Engineer: The target is a SnoaL-like protein from Silicimonas algicola: MYETISSFLDDLSADMSYGDYAGVSERFFFPTIIFVVGRIIAVDTQEQLASIALAYGEELARAGMHGRRLKLNAVSLDREGRHVAHVTASYFDAAGDSLDESRFRYFLREVEGPLKIEMIEMIDLPSLLKDFGAPLLAIAR

The starting minibinder is: SERKRRIKDYKKAIKEAKKILKRYEKKVEEADDDDGEEAKKKKKQYEERAKNLKRNIKAIEELLEEEEQ

Modelled complex:
Amino acid sequence: MYETISSFLDDLSADMSYGDYAGVSERFFFPTIIFVVGRIIAVDTQEQLASIALAYGEELARAGMHGRRLKLNAVSLDREGRHVAHVTASYFDAAGDSLDESRFRYFLREVEGPLKIEMIEMIDLPSLLKDFGAPLLAIAR
Amino acid sequence: SERKRRIKDYKKAIKEAKKILKRYEKKVEEADDDDGEEAKKKKKQYEERAKNLKRNIKAIEELLEEEEQ
């Protein structure tokens, strides 16, 4: 299971890096919950999630991010039997210098074979996004 | 402290998620008043959304319990 989740996160990260936001959104159940510092965003559709991912990627790019890597630190189970992936995201500029890190939990469930994300907990926001998720709030209306 | 902040955030999140759940459940009731195929699709869609949201609320409640131990 650890290797399966690691591969899933690698594929998700690749889709984000190539701007394949439709591919990103296919890896989610709906509604999906994004827990962003002090707020919950319920995302009802793939189109909404793709828009959120685009806005998030554009904000990071404006802050100088050219690369993002996900490191799977651990996998646990919640009381519902979902896999909880504990992840560190590292953000890099064009020169490959570290910009920031943030910690995430991805709540994953298998549905007739494939893993999909049901919830993301953003434990901390990267300092690059000090606007308290303003783009996310605009989309979630 | 960070622990106290997280407890506050989880409590706020549960409250917000329960409001969203009420909206989904209202959509189910509204779709139930119509016999059309479009209404049946909407009812099933919102029933699945409500079911998934309840599961996510329970996950947040577990995170809150862990922080409050």
């Amino acid at each position: 299971m650890y290797e399966t989740i690691s591969s899933f996160l690698d594929d998700l990260s690749a889709d984000m890096s190539y701007g394949d936001y439709a591919g990103v959104s296919e890896r989610f159940f709906f509604p999906t919950i994004i827990f962003v510092v002090g707020r919950i965003i319920a995302v009802d559709t793939q189109e909404q999630l793709a828009s959120i991912a685009l806005a998030y990627g554009e904000e990071l790019a404006r802050a100088g991010m050219h690369g993002r890597r996900l490191k799977l630190n651990a996998v646990s189970l919640d009381r519902e039997g979902r896999h909880v992936a504990h992840v560190t995201a590292s953000y890099f500029d064009a020169a490959g210098d570290s910009l920031d890190e943030s910690r995430f939990r991805y709540f994953l469930r298998e549905v007739e074979g494939p893993l999909k994300i049901e919830m993301i907990e953003m434990i901390d926001l990267p300092s690059l996004l000090k606007d308290f998720g303003a783009p996310l709030l605009a989309i979630a209306r | 402290s960070e622990r106290k902040r997280r407890i506050k955030d989880y409590k706020k999140a549960i409250k917000e998620a329960k409001k969203i759940l009420k909206r989904y459940e209202k959509k189910v009731e509204e779709a139930d008043d119509d016999d059309g195929e479009e209404a049946k699709k909407k009812k099933k869609q919102y029933e699945e959304r409500a079911k998934n949201l309840k599961r996510n609320i329970k996950a947040i409640e577990e995170l809150l319990e862990e922080e409050e131990q």

Analyst: Every structure and binding outcome here is a computed prediction, not a measurement.

Engineer: In the binder's second helix, R49 lies against target P31 and salt-bridges D44, while A59 grazes target D78, R82 and M119. What do R49I and A59Y do to affinity?

Analyst: Predicted affinity falls, and no reliable pose emerges. Isoleucine cannot keep the salt bridge, and tyrosine may be too bulky, but their effects can't be separated.

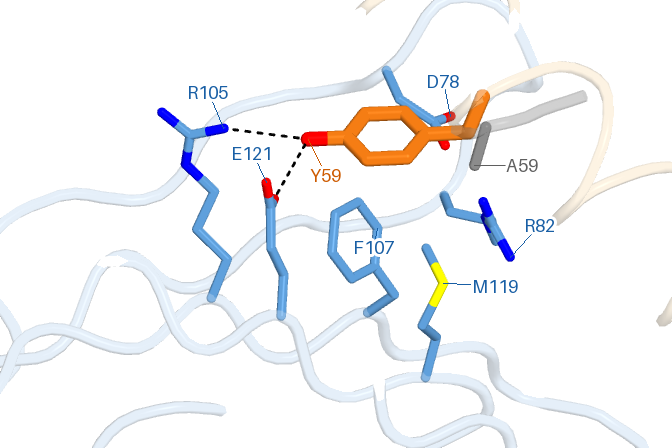
A59Y near target D78, R82, F107 and M119, with the old side chain gray, the new one orange and target residues blue. The close-ups each come from a single predicted structure, whose polar contacts are dashed; the description keeps to bonds found in a majority of the models.

Engineer: Y10, in the first helix, rests on target F35 and hydrogen-bonds to E121; L53 contacts target I33. How does a Y10F, L53E mutant compare?

Analyst: It is predicted to bind more weakly, with no dependable pose. Phenylalanine lacks the bonding hydroxyl, and glutamate puts charge against a hydrophobic residue. Either could be responsible.

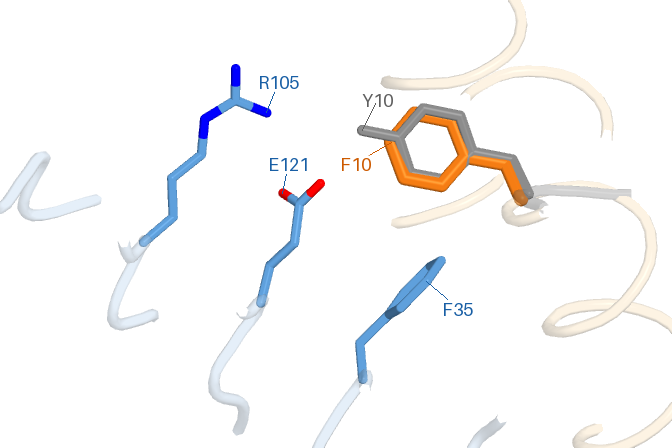
Y10F, overlaid on the earlier pose, near target F35, R105 and E121.

Engineer: K58 and E65 form salt bridges with target E80 and R79, respectively. Do K58L and E65M enhance binding?

Analyst: No, predicted binding is essentially unaltered, so the parent sequence stays. Both new side chains only brush their partners, suggesting those bridges add little.

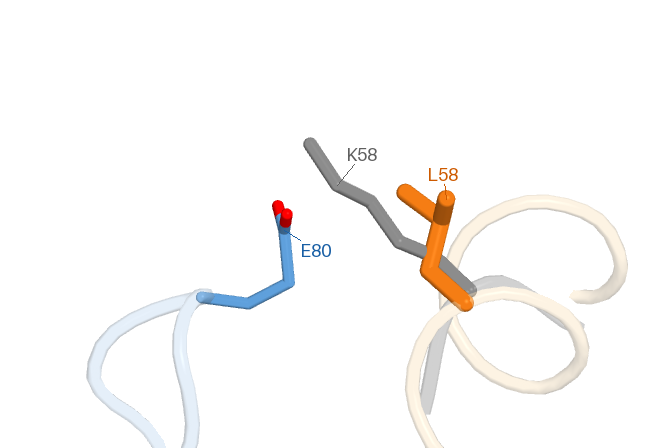
K58L beside target E80.

Engineer: Y24 touches target P31 and hydrogen-bonds to D44. Is Y24N harmful or helpful when paired with E65L, at the bridge to target R79?

Analyst: Neither; the prediction is roughly neutral. Both positions lose steady contact, while binder L53 replaces N52 against target P31. Y24 seems dispensable here.

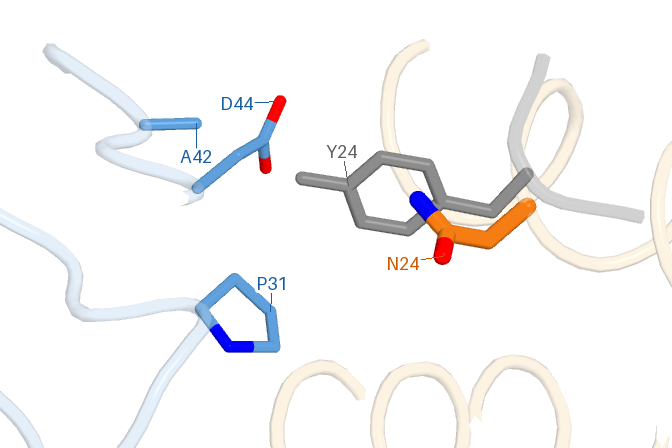
Y24N near target P31, A42 and D44.

Engineer: R6 has no lasting target contact, and A13 sits against target F35 and I40. How would R6A and A13P change the interaction?

Analyst: They are expected to weaken it, and the model finds no convincing pose. Proline probably distorts the first helix where it meets the target, though R6A may contribute.

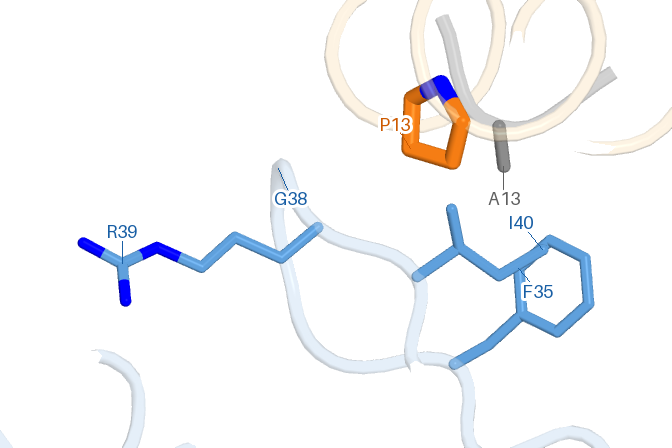
A13P near target F35, G38, R39 and I40.

Engineer: Take A13, on target F35 and I40, and L53, on target I33. Is an A13L, L53M mutant likely to gain or lose affinity?

Analyst: Likely neither; predicted affinity holds. L13 additionally reaches target G38 and R39, and M53 keeps I33, but binder N56 loses a hydrogen bond to target E118's backbone. Extra contact brings no net benefit.

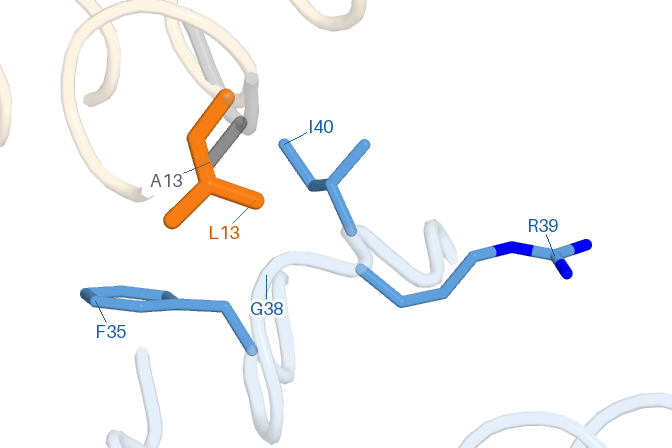
A13L among target F35, G38, R39 and I40.

Engineer: N56 touches target I33 and M119 and hydrogen-bonds to R82 and the E118 backbone. What happens with N56L plus L53M, its neighbor on I33?

Analyst: Predicted affinity rises, and this becomes the parent sequence. L56 lies against target I33 and E118, M53 spans P31 and I33, and binder Y10 gains a hydrogen bond to target R105. Hydrophobic cover around I33 apparently outweighs asparagine's bonds. L53M was in a neutral mutant earlier, which points toward N56L or the combination.

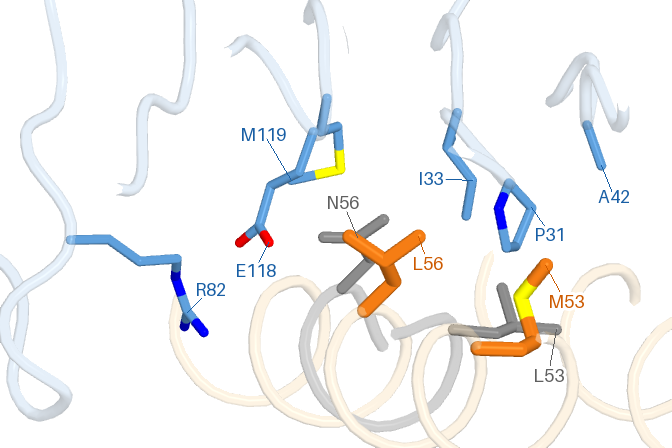
N56L and L53M near target P31, I33, R82, E118 and M119.

Engineer: D9 now just skims target G38, while Y10 contacts target F35 and hydrogen-bonds to R105 and E121. How do D9M and Y10R compare with the parent sequence?

Analyst: Modelled binding is far weaker, without a trustworthy pose. Arginine removes the aromatic ring and brings positive charge near target R105, a plausible cause, though D9M is untested alone.

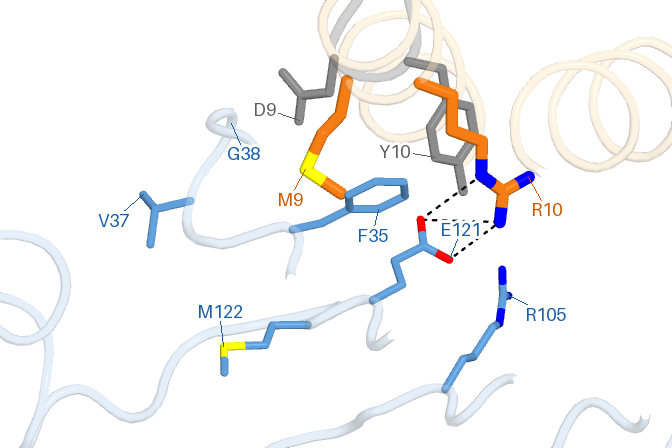
Y10R and D9M near target F35, G38, R105 and E121.

Engineer: V28 makes no steady target contact, and A59 hardly reaches target R82 and M119. Do V28A and A59L enhance binding?

Analyst: Yes, predicted binding improves greatly, and both carry forward. L59 nestles against target R82, F107 and M119, while A28 stays out of contact. Leucine probably fills space that alanine left empty and tyrosine may have overfilled, though V28A could help indirectly.

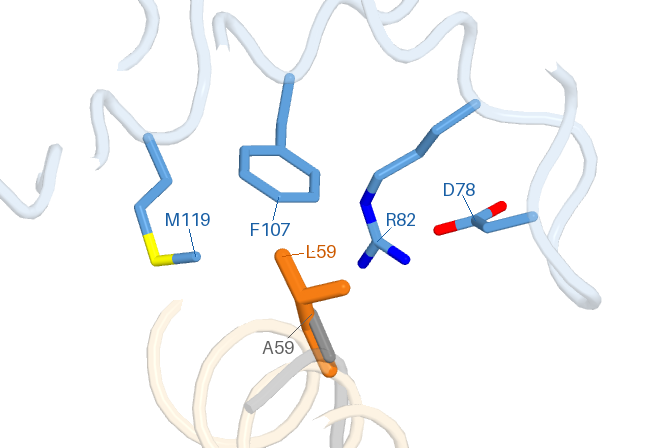
A59L among target D78, R82, F107 and M119.

Engineer: A13 now rests on target F35, and I20 on target A42. Are A13L and I20M harmful or helpful?

Analyst: Very harmful, by prediction. L13 adds target I40 and M20 keeps A42, but binder M53 loses target I33, and the second helix's salt bridges rearrange. The larger residues may shift the binder's seating. A13L was tolerated before, so I20M or the changed context could matter.

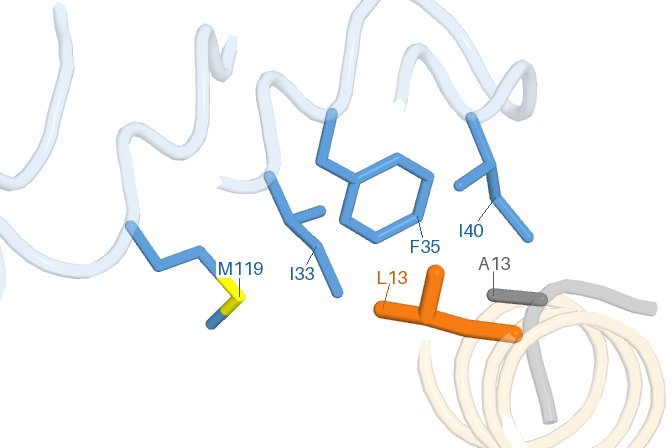
A13L near target I33, F35, I40 and M119.

Engineer: R49 bridges to target D44. E62 touches target R79 but sits near the like charges of D78 and E80. How would R49A and E62W change things?

Analyst: They would greatly weaken the modelled interaction. W62 lies against target R79 and E80, but A49 loses D44 and scarcely reaches P31. Binder R6 also loses a bridge to target E121. Removing R49 is a plausible cause, though tryptophan may share the blame.

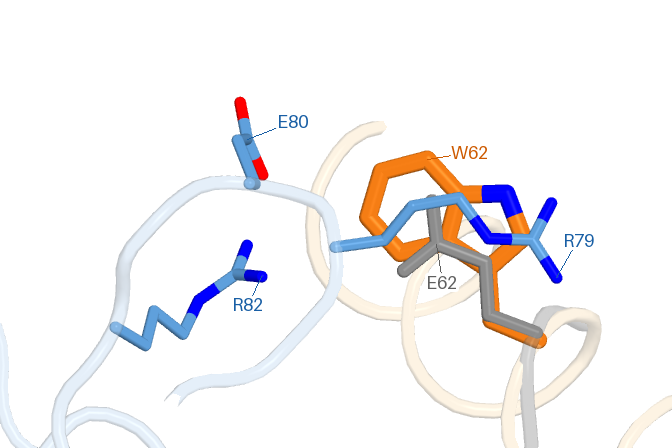
E62W beside target R79, E80 and R82.

Engineer: N52 touches target P31 and hydrogen-bonds to the F30 backbone. Would N52Q gain or lose affinity alongside E62N, near those same target acids?

Analyst: A gain is predicted, and both join the parent sequence. The longer Q52 keeps P31 and hydrogen-bonds to target R109 and E118, although binder R55 loses its E118 bridge. N62 hydrogen-bonds to target R79 and removes the like-charge pairing. Either substitution could help.

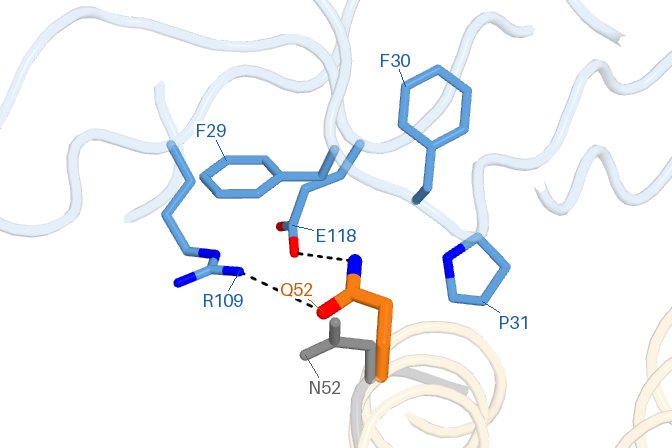
N52Q near target F30, P31, R109 and E118.

Engineer: I20 contacts target A42, and K27 has no steady partner. What follows from I20V and K27R?

Analyst: Predicted affinity holds steady, and neither is kept. V20 still reaches A42, and R27 remains unengaged. A smaller branched side chain seems sufficient at 20.

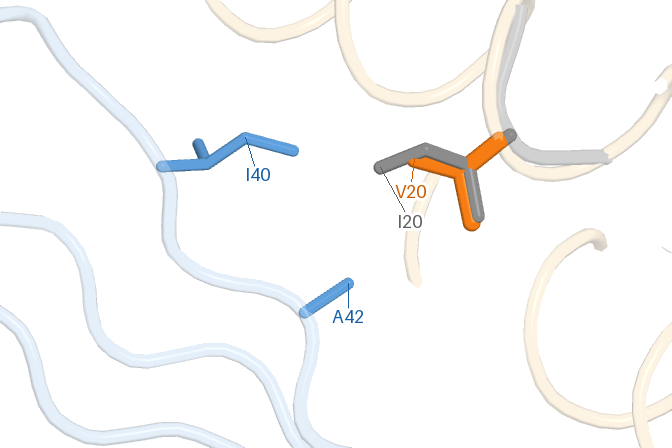
I20V beside target I40 and A42.

Engineer: R23 only brushes target D44, whereas R49 salt-bridges it. How does an R23K, R49A mutant bind?

Analyst: More weakly than the parent sequence, the model predicts. K23 is out of contact, and A49 retains only target P31. With so little contact lost at 23, the missing bridge is the likelier explanation.

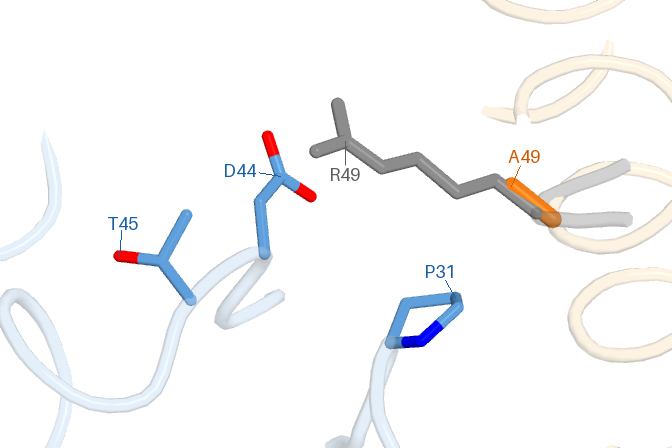
R49A near target P31, D44 and T45.

Engineer: E16 touches target I40 and hydrogen-bonds to its backbone; L59 meets target R82, F107 and M119. Do E16P and L59V enhance binding?

Analyst: No, they sharply reduce predicted binding. P16 loses the hydrogen bond and may kink the helix. The shorter V59 misses M119, and binder M53 loses target P31. Both helices probably suffer.

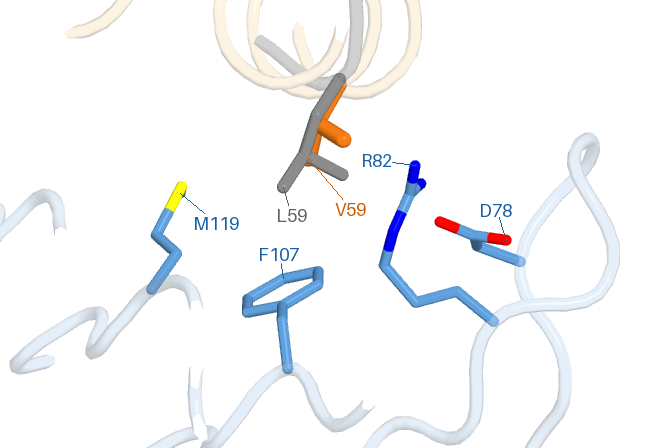
L59V near target D78, R82, F107 and M119.

Engineer: L63 leans on target F107, and R49 on target P31 and D44. Are R49K and L63A harmful or helpful?

Analyst: The prediction is strongly harmful. K49 keeps P31 but makes no bridge to D44, and A63 loses the target. Positive charge alone seems not to reproduce arginine's reach and geometry, and the lost hydrophobic contact may add to the cost.

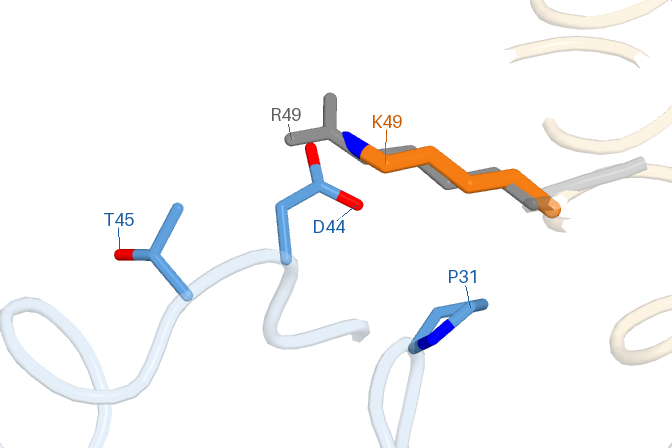
R49K near target P31, D44 and T45.

Engineer: I60 contacts target M119, and E65 bridges to target R79. How would I60T and E65M affect the interaction?

Analyst: They are predicted to weaken it. T60 only grazes target F35 and M119, M65 disengages, and binder N62 loses its hydrogen bond to target R79. Earlier mutants tolerated replacing E65, so the smaller, polar threonine is the likelier cause.

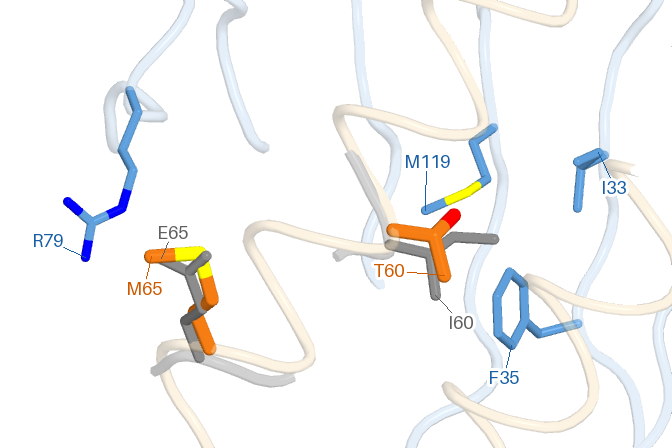
I60T and E65M near target I33, F35, R79 and M119.

Engineer: With R49 paired to target D44 and L63 on target F107, would R49H and L63K gain or lose affinity?

Analyst: They are expected to lose a great deal. H49 trades the salt bridge for a hydrogen bond to D44's backbone. K63 keeps F107 and bridges to target E121, but approaches positively charged R105, which loses its bond to binder Y10. The new polar contacts apparently fail to compensate.

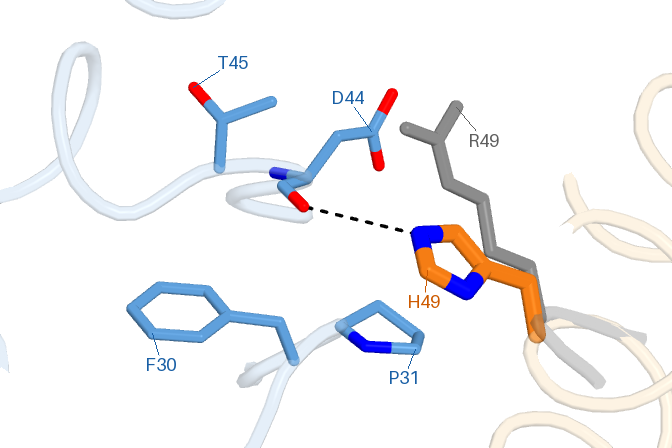
R49H near target F30, P31, D44 and T45.

Engineer: R23 grazes target D44, and Q52 hydrogen-bonds to target R109 and E118. What results from R23A and Q52F?

Analyst: Predicted affinity falls steeply. A23 makes no contact, and F52 settles against target F30 and P31 without those hydrogen bonds. Binder Y24 and M53 lose target P31, and I60 loses M119, suggesting the ring displaces its neighbors, though R23A isn't ruled out.

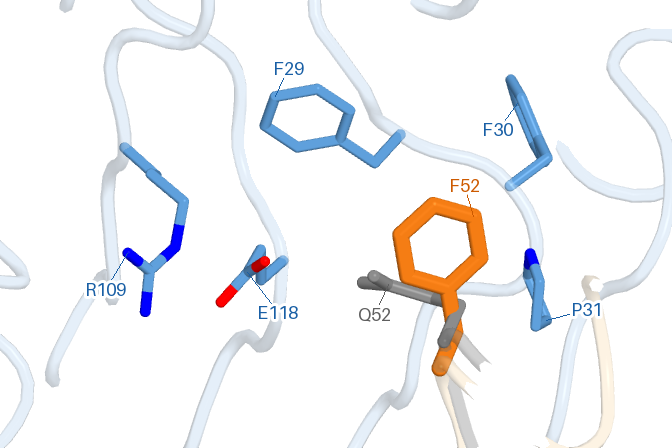
Q52F near target F30, P31, R109 and E118.

Engineer: Which design comes out best overall?

Analyst: The one carrying V28A, N52Q, L53M, N56L, A59L and E62N, with a confidently modelled interface and predicted binding far stronger than at the start: SERKRRIKDYKKAIKEAKKILKRYEKKAEEADDDDGEEAKKKKKQYEERAKQMKRLIKLIENLLEEEEQ

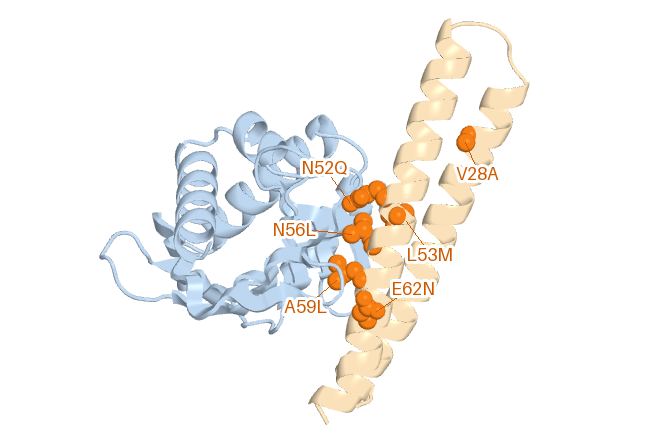
The final complex, with the target pale blue, the binder pale orange and side chains that differ from the start as orange spheres.

Engineer: What does this target want from a binder?

Analyst: Substitutions came in pairs, so individual roles are inferred. The predictions favor a hydrophobic face on the second helix: M53 and L56 over target I33, and L59, I60 and L63 against target F107 and M119, with leucine the best fit tried at 59.

Around that face, they favor binder R49 bridging to target D44, Q52 bonding to R109 and E118, and a neutral, polar N62 beside R79. On the first helix, they favor Y10 between target F35, R105 and E121, E16 at the I40 backbone, and modestly sized residues at 13 and 20. Binder positions 24, 27, 58 and 65 look more forgiving.

The predictions argue against helical prolines, replacing R49 or Y10, an aromatic ring at 52, and shrinking the hydrophobic face or putting charge into it.